Interviewer: The target is the head-tail connector protein from Latilactobacillus.

Target sequence: MELTNLKNKLAIDSDVFNSMWQLSLDAAEAMIQGAVGSQKPEFYEDNKLYEMAVVMLTDHFFKNRSATTTGNIKETPLGVQSIILQLKPAYRLFKGGGDFGADS

Starting nanobody, numbered sequentially: EVQLVESGGGLVQPGGSLRLSCTTSTSLFGISAMGWYRQAPGKQRELVASILSDGFAFYADSMKGRFTISRDNARNTVFLEMNNLTTEDTAVYYCNARLRKRRGLYYSYWGQGTQVTVSS

Co-folded model of the target and the binder:
């Protein structure tokens, strides 16, 4: 997700914290993809549920980043956890139907 | 393009500790996130821990408090300290590097894996 798109979805007008927003965005994307699946990144292209989870988790990290240096899935907002649970089976079908089913 | 070499796996008794190392062929500054994943027989590969370029770390819930991920930028190395191991931690542990291909997209590079066996 582009930082400009994130800022638009969160109605952020200022550039003062762009580096901190970018770090939070990178953390959110890495955590969600790590929980769902990391071998087929094309699964996340144009994925509205993923984008919603990324926006929510990025906002969470930005507001809480200075208080902690660690995180985990169960400490994320419940809406993010719910989306991750929905994305997991969809990812397995995408991965298995694309590569795994063809090669195994 | 990124080569990853894991080391430090082996046989350990329940309650024991291990330290895994992953050395990259490129600077850690060019890598968005380094991570450890594991795969037990018959199971899906799952996230254990990940660490970002700024040192922010995150863990799967079952690993928090027992495992610590860290990075040594000077040696292009990421570590996983594993404590209080149980038989459920027996798996092949893989190092992973995520590089930004384009905004919102990543390349993933994987090591060959290192076996961790927890058995009495």
């Amino acid at each position: 997700m582009e930082l400009t798109n994130l800022k638009n979805k969160l109605a952020i007008d200022s550039d003062v914290f762009n580096s901190m927003w970018q770090l939070s965005l990178d953390a959110a994307e890495a955590m969600i993809q790590g929980a769902v699946g990391s071998q087929k990144p094309e699964f996340y292209e144009d994925n509205k549920l993923y984008e919603m989870a990324v926006v929510m988790l990025t906002d969470h990290f930005f507001k809480n980043r200075s208080a902690t240096t660690t995180g985990n899935i169960k400490e994320t907002p419940l809406g993010v956890q719910s989306i991750i649970l929905q994305l997991k089976p969809a990812y397995r079908l995408f991965k298995g139907g694309g590569d795994f089913g063809a090669d195994s | 393009e990124v080569q990853l070499v894991e080391s430090g796996g082996g046989l350990v008794q329940p309650g024991g500790s291990l330290r895994l190392s992953c050395t990259t062929s490129t600077s850690l500054f060019g890598i968005s996130a380094m991570g450890w994943y594991r795969q037990a027989p018959g199971k899906q590969r799952e996230l254990v821990a990940s660490i970002l370029s700024d040192g922010f770390a995150f863990y799967a819930d079952s690993m928090k408090g027992r495992f610590t991920i860290s990075r040594d930028n000077a040696r292009n190395t990421v570590f996983l300290e594993m404590n209080n191991l149980t038989t459920e931690d027996t798996a092949v542990y893989y190092c992973n590097a995520r590089l930004r291909k384009r905004r919102g997209l990543y390349y993933s590079y994987w090591g060959q894996g290192t076996q961790v066996t927890v058995s009495s």

Designer: All structures and effects described here are computed predictions, and real binding may differ.

Interviewer: The first mutant is Asp54Asn + Phe58Tyr, in the binder's CDR2. What do the original residues touch?

Designer: Asp54 lies against target Leu23 and forms a salt bridge with Arg65, while Phe58 contacts target Ala30, Met31 and Gly71. The pair is predicted to be strongly deleterious, leaving no reliable binding pose. Either the lost charge or the added hydroxyl could be responsible.

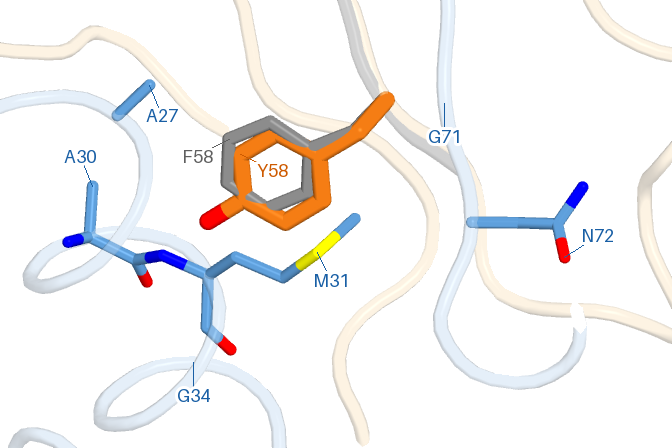
Phe58Tyr overlaid on the earlier pose near target Ala30, Met31 and Gly71, with the old side chain gray, the new one orange and target residues blue. Throughout, dashed lines are the polar contacts of just the one model drawn; the description keeps to bonds found in a majority of the models.

Interviewer: What about Arg103Lys + Gly104Glu in CDR3?

Designer: Arg103 rests on target Glu2, and Gly104 grazes target Met1, Glu29 and Gln33. The result is predicted to be neutral, so the starting design remains the reference. Lys103 makes a backbone hydrogen bond to Glu2, Glu104 brushes Met1 and Glu2, and binder Arg45 reaches target Gln39. One set of modest contacts seems to replace another.

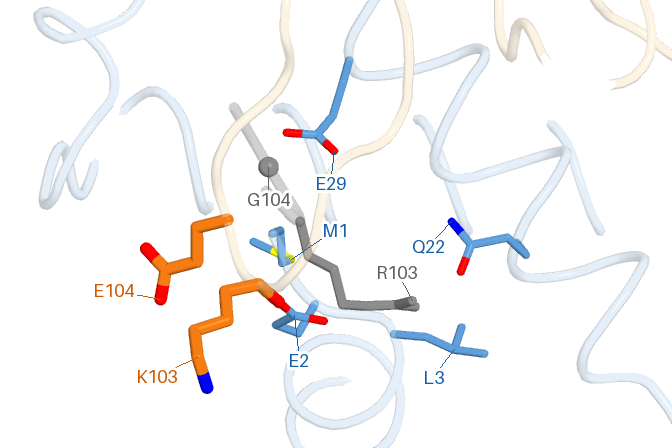
Arg103Lys + Gly104Glu beside target Met1, Glu2 and Glu29.

Interviewer: And Phe58Tyr alone, at the ring that meets target Ala30, Met31 and Gly71?

Designer: It is predicted to impair binding severely, and the nanobody has no convincing placement. This largely nonpolar patch probably cannot accommodate a hydroxyl. The change could account for the first mutant's result by itself.

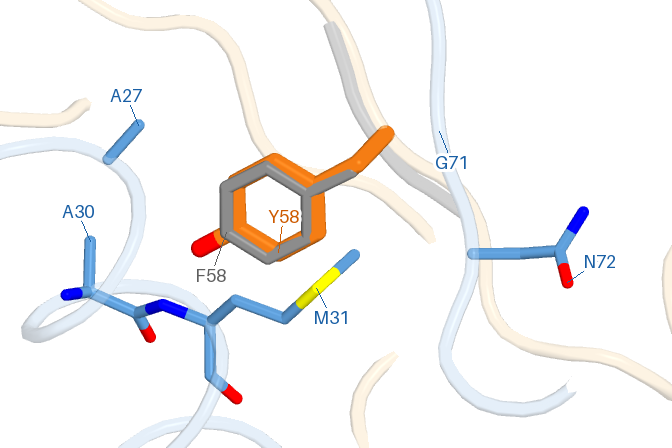
Phe58Tyr overlaid on the earlier pose near target Ala30, Met31 and Gly71.

Interviewer: How does Phe56Tyr fare, also in CDR2?

Designer: Phe56 nestles among target Phe61, Arg65, Thr69 and Thr70. Tyrosine is computed to be highly unfavorable, with no dependable pose. The ring tip may be too enclosed for an extra polar group.

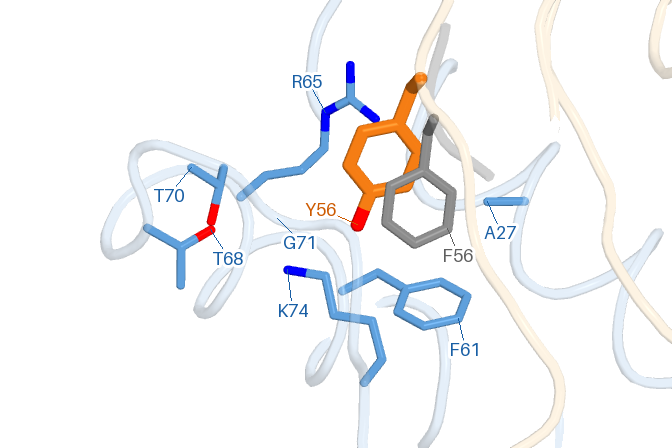
Phe56Tyr among target Phe61, Arg65 and Thr70.

Interviewer: Asp54Tyr replaces the residue touching target Leu23 and Arg65. What happens?

Designer: The change is predicted to be very deleterious, and the docking becomes uncertain. Tyrosine cannot keep the salt bridge and likely crowds the site.

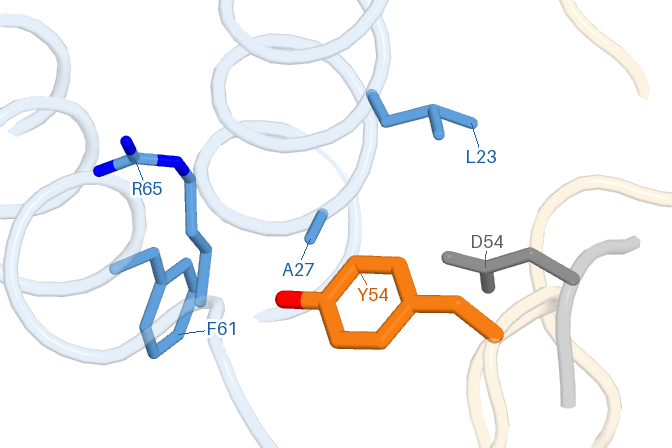
Asp54Tyr near target Leu23 and Arg65.

Interviewer: What about Ala57Thr, between the two CDR2 phenylalanines?

Designer: Ala57 shares backbone hydrogen bonds with target Thr69 and Gly71. Threonine is predicted to impair binding greatly, and no trustworthy pose emerges. Its branched side chain may disturb that close backbone pairing.

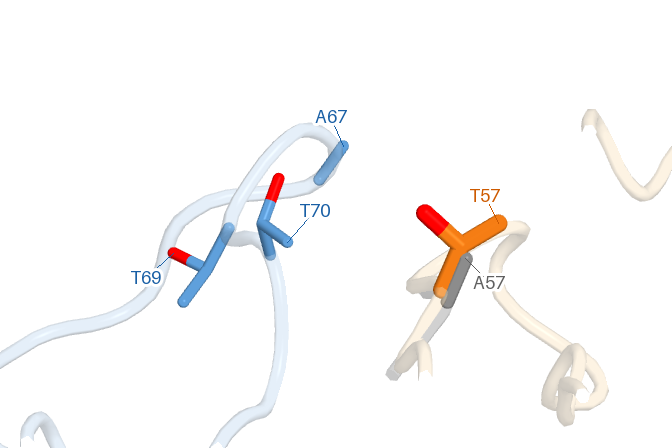
Ala57Thr near target Ala67, Thr69 and Thr70.

Interviewer: In CDR1, Ser32 has no consistent contact with the target. What does Ser32Thr do?

Designer: It is predicted to improve binding, and this mutant becomes the reference. Thr32 now rests against target Asp26, so the added methyl group plausibly fills a small gap.

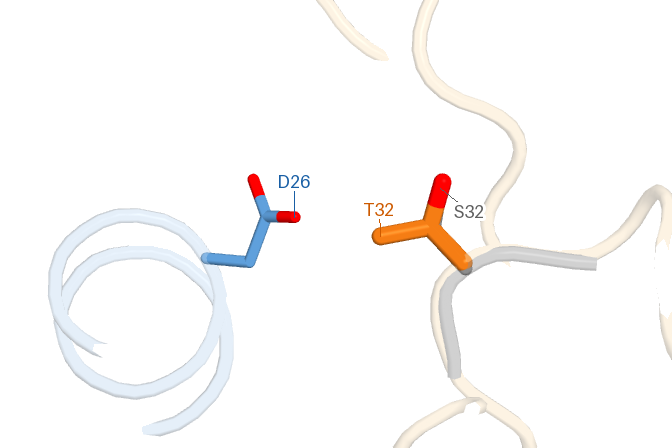
Ser32Thr beside target Asp26.

Interviewer: Next is Tyr59Gly + Arg102Lys, in CDR2 and CDR3.

Designer: Tyr59 has a backbone hydrogen bond with target Gly71, and Arg102 only skims target Glu2. The combination is computed to be favorable, and both changes join the reference. Gly59 lightly touches target Met31, Ile73 and Lys74, while Lys102 has no lasting contact.

The nanobody also shifts. Its Leu47 gains contact with target Met31 and a backbone hydrogen bond with Gly34, and its Leu52 reaches target Leu23. Binder Tyr37 loses its hydrogen bond to target Ser38, and binder Phe56 leaves target Thr69 and Thr70. Closer seating on the target's helix may explain the gain, though neither change can be credited alone.

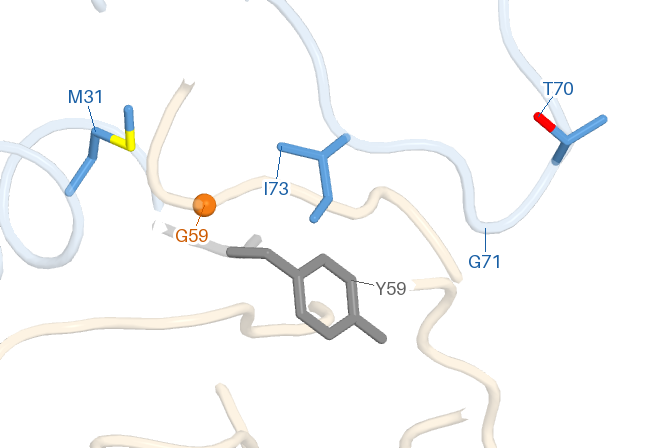
Tyr59Gly near target Met31, Gly71 and Ile73.

Interviewer: What about Arg100Lys + Tyr106Leu in CDR3?

Designer: Arg100 touches target Gln22 and forms a salt bridge with Asp26. Tyr106 hydrogen-bonds to that aspartate and lies against it and target Glu29. The mutant is predicted to be strongly deleterious. Lys100 bridges to Asp26 and Glu29, and Leu106 contacts target Glu29, Ala30 and Gln33. The pose moves, creating some contacts but separating binder Leu47 from target Gly34 and breaking binder Asp61's hydrogen bond to target Thr76. The new salt bridges apparently cannot make up for these losses and the missing tyrosine hydrogen bond.

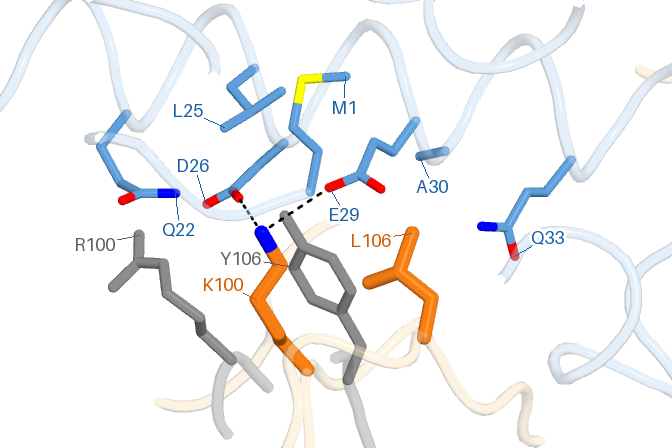
Arg100Lys + Tyr106Leu near target Gln22, Asp26, Glu29 and Gln33.

Interviewer: And Arg100Gln + Gly104Arg?

Designer: Arg100 pairs with target Asp26, and in this reference Gly104 has a backbone hydrogen bond with target Met1. Together the changes are computed to be very unfavorable, without a credible pose. Glutamine gives up the salt bridge, and arginine may disturb the loop. Since position 104 accepted glutamate in the starting design, bulk there is a less certain explanation.

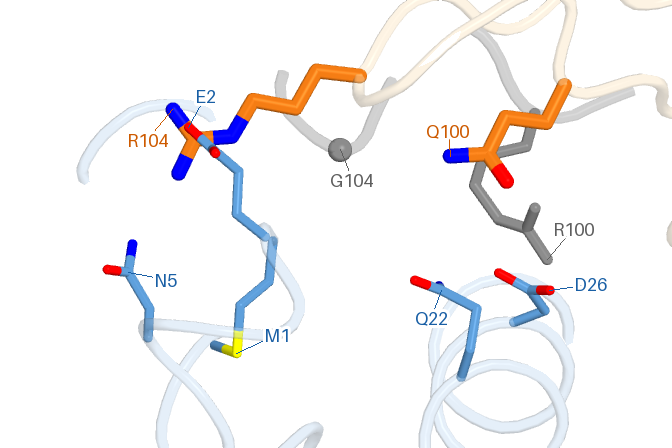
Arg100Gln + Gly104Arg overlaid on the earlier pose near target Met1, Gln22 and Asp26.

Interviewer: Ser53 in CDR2 just grazes target Leu23. How does Ser53Leu do?

Designer: It is predicted to impair binding substantially. Leu53 makes no persistent target contact, so the contacts do little to explain the drop. A small residue may help shape the loop.

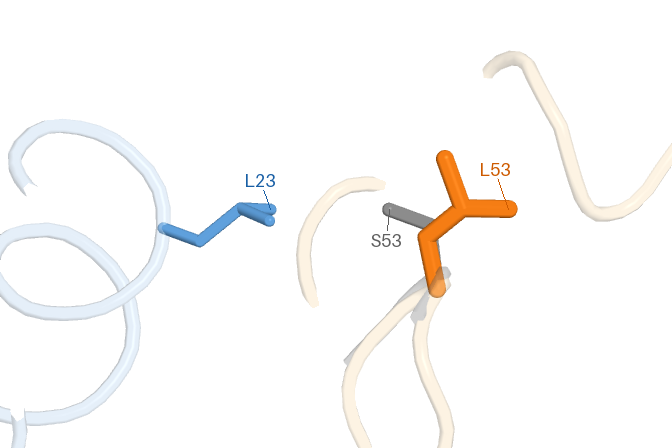
Ser53Leu near target Leu23.

Interviewer: What about Leu52Asp, next door?

Designer: Leu52 covers target Leu23 and Ala27. Aspartate is predicted to be severely deleterious, leaving the pose unresolved. It would put a charge on a hydrophobic patch, close to the target's like-charged Asp26.

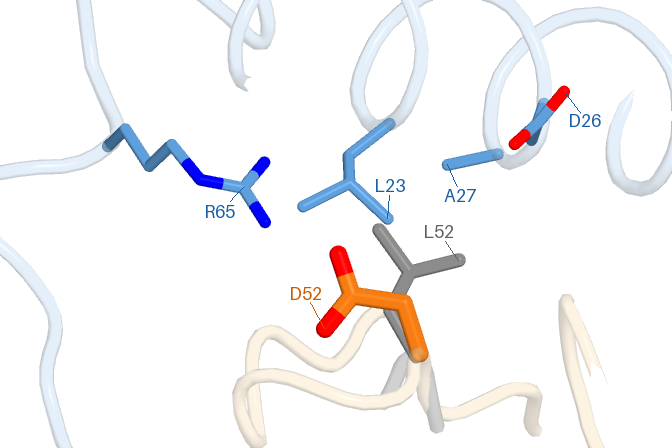
Leu52Asp overlaid on the earlier pose near target Leu23, Asp26 and Ala27.

Interviewer: Tyr107Val changes a CDR3 residue with no regular target contact. What is the effect?

Designer: The change is predicted to be beneficial and is carried into the reference. Val107 also stays off the target, but binder Arg100 now presses against target Asp26 in addition to their salt bridge. The effect is probably indirect, through the way CDR3 settles.

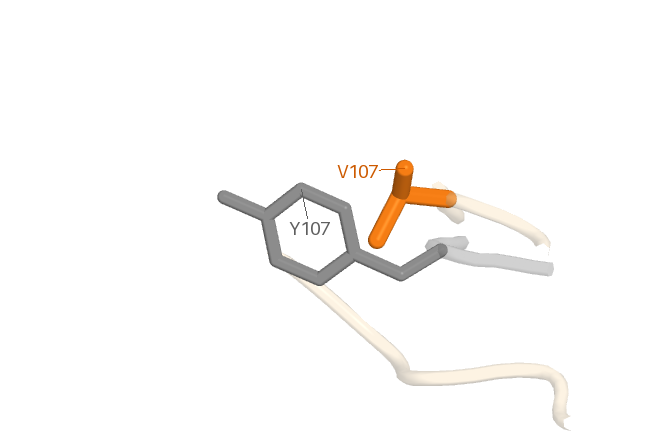
Tyr107Val, with no target residue close enough to show.

Interviewer: How about Phe56Leu + Arg100Ile?

Designer: Phe56 now contacts target Ala27, Phe61 and Arg65, while Arg100 engages target Gln22 and Asp26. The pair is computed to be strongly unfavorable, with no reliable placement. An aromatic ring and a salt bridge disappear together, and either loss could matter.

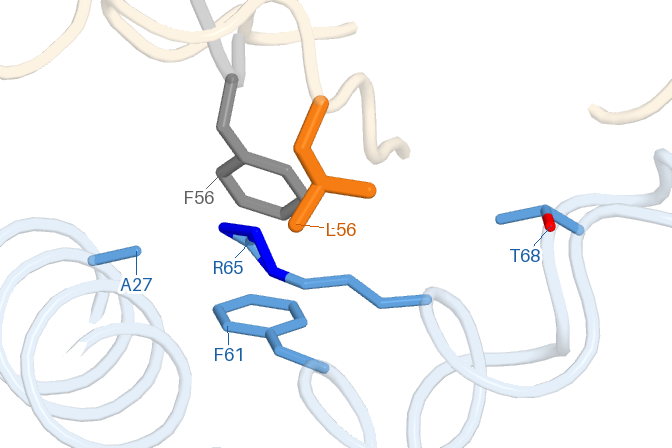
Phe56Leu near target Ala27, Phe61 and Arg65.

Interviewer: And Phe58Gly + Gly104Val?

Designer: Phe58 sits on target Ala27, Ala30 and Met31, and Gly104 bonds to the backbone of target Met1. This mutant is predicted to impair binding drastically, and its pose is uncertain. Removing the ring likely uncovers the nonpolar patch, and valine may also strain CDR3.

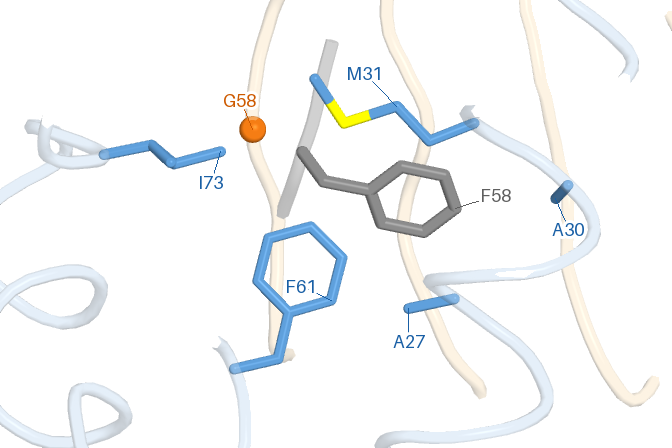
Phe58Gly overlaid on the earlier pose near target Ala27, Ala30 and Met31.

Interviewer: What does Gly30Leu + Ala57Lys do, in CDR1 and CDR2?

Designer: Binder Gly30 has no stable target contact, and Ala57 now only brushes target Ile73. The pair is predicted to improve binding and becomes the reference. Neither new residue holds a target contact, and binder Leu47 loses target Met31, so the contacts do not explain the gain. Position 57 may accept lysine, despite the threonine result, because it no longer pairs with the target's backbone.

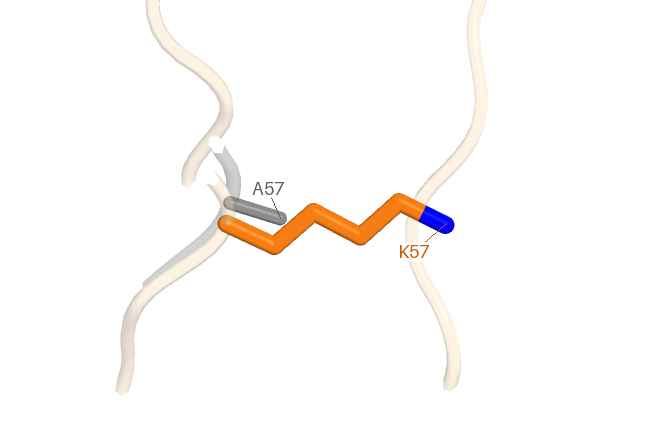
Ala57Lys, with no target residue close enough to show.

Interviewer: Tyr106Arg changes the ring that contacts target Asp26 and Glu29. How does it fare?

Designer: Arginine is predicted to be highly deleterious. It forms a salt bridge with Glu29, and binder Leu47 regains target Met31, but the hydrogen bond to Asp26 is gone. Binder Arg100 fits less closely against Asp26, binder Gly104 loses its bond to target Met1, and binder Trp110 leaves target Ser38. Tyrosine seems to organize CDR3 in a way that a complementary charge cannot.

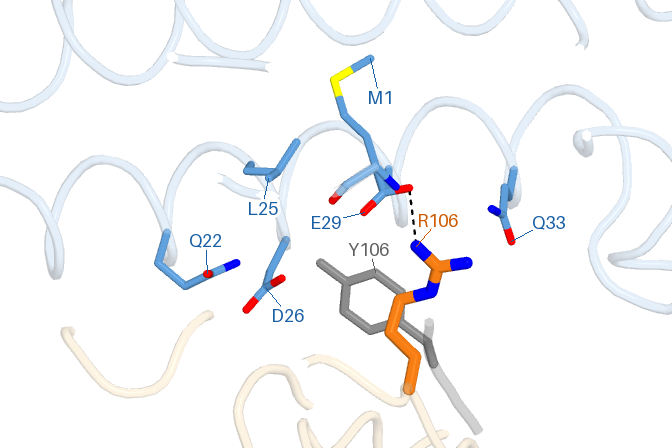
Tyr106Arg near target Met1, Asp26 and Glu29.

Interviewer: Which design is best overall?

Designer: The one carrying Gly30Leu + Ser32Thr + Ala57Lys + Tyr59Gly + Arg102Lys + Tyr107Val. It is predicted to improve binding greatly over the start, with a confidently modelled interface.

Its sequence: EVQLVESGGGLVQPGGSLRLSCTTSTSLFLITAMGWYRQAPGKQRELVASILSDGFKFGADSMKGRFTISRDNARNTVFLEMNNLTTEDTAVYYCNARLRKKRGLYVSYWGQGTQVTVSS

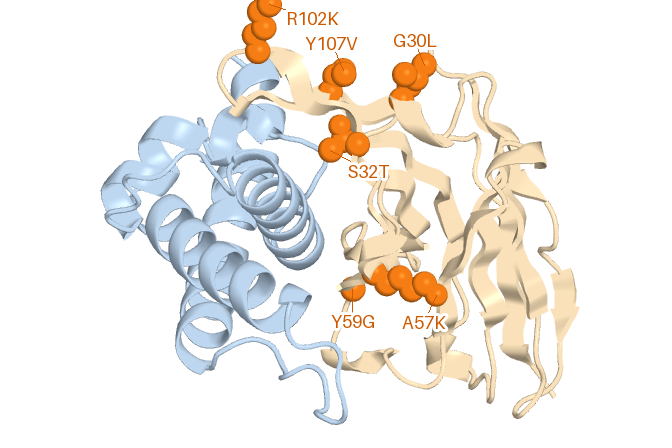
The final complex, with the target pale blue, the binder pale orange and side chains that differ from the start as orange spheres.

Interviewer: What does this target want from a binder?

Designer: The predictions favor a hydrophobic CDR2 face, with Leu52, Phe56 and Phe58 covering target Leu23, Ala27, Ala30, Met31 and Phe61. Beside it, binder Asp54 supplies a negative charge for target Arg65, and position 53 does better with serine than leucine.

Target Asp26 draws three binder side chains: Thr32 for close packing, Tyr106 for a ring and hydrogen bond, and Arg100 for a salt bridge, although Arg100 is never changed alone. Further hydrogen bonds link binder Leu47, Asp61 and Gly104 to target Gly34, Thr76 and Met1, respectively.

The predictions argue against hydroxyls on the two phenylalanines, a negative charge at 52, a bulky neutral residue at 54, and trading Tyr106 for a salt bridge. They favor keeping that core and varying the positions around it, where the old residues offer the target little or no side-chain contact.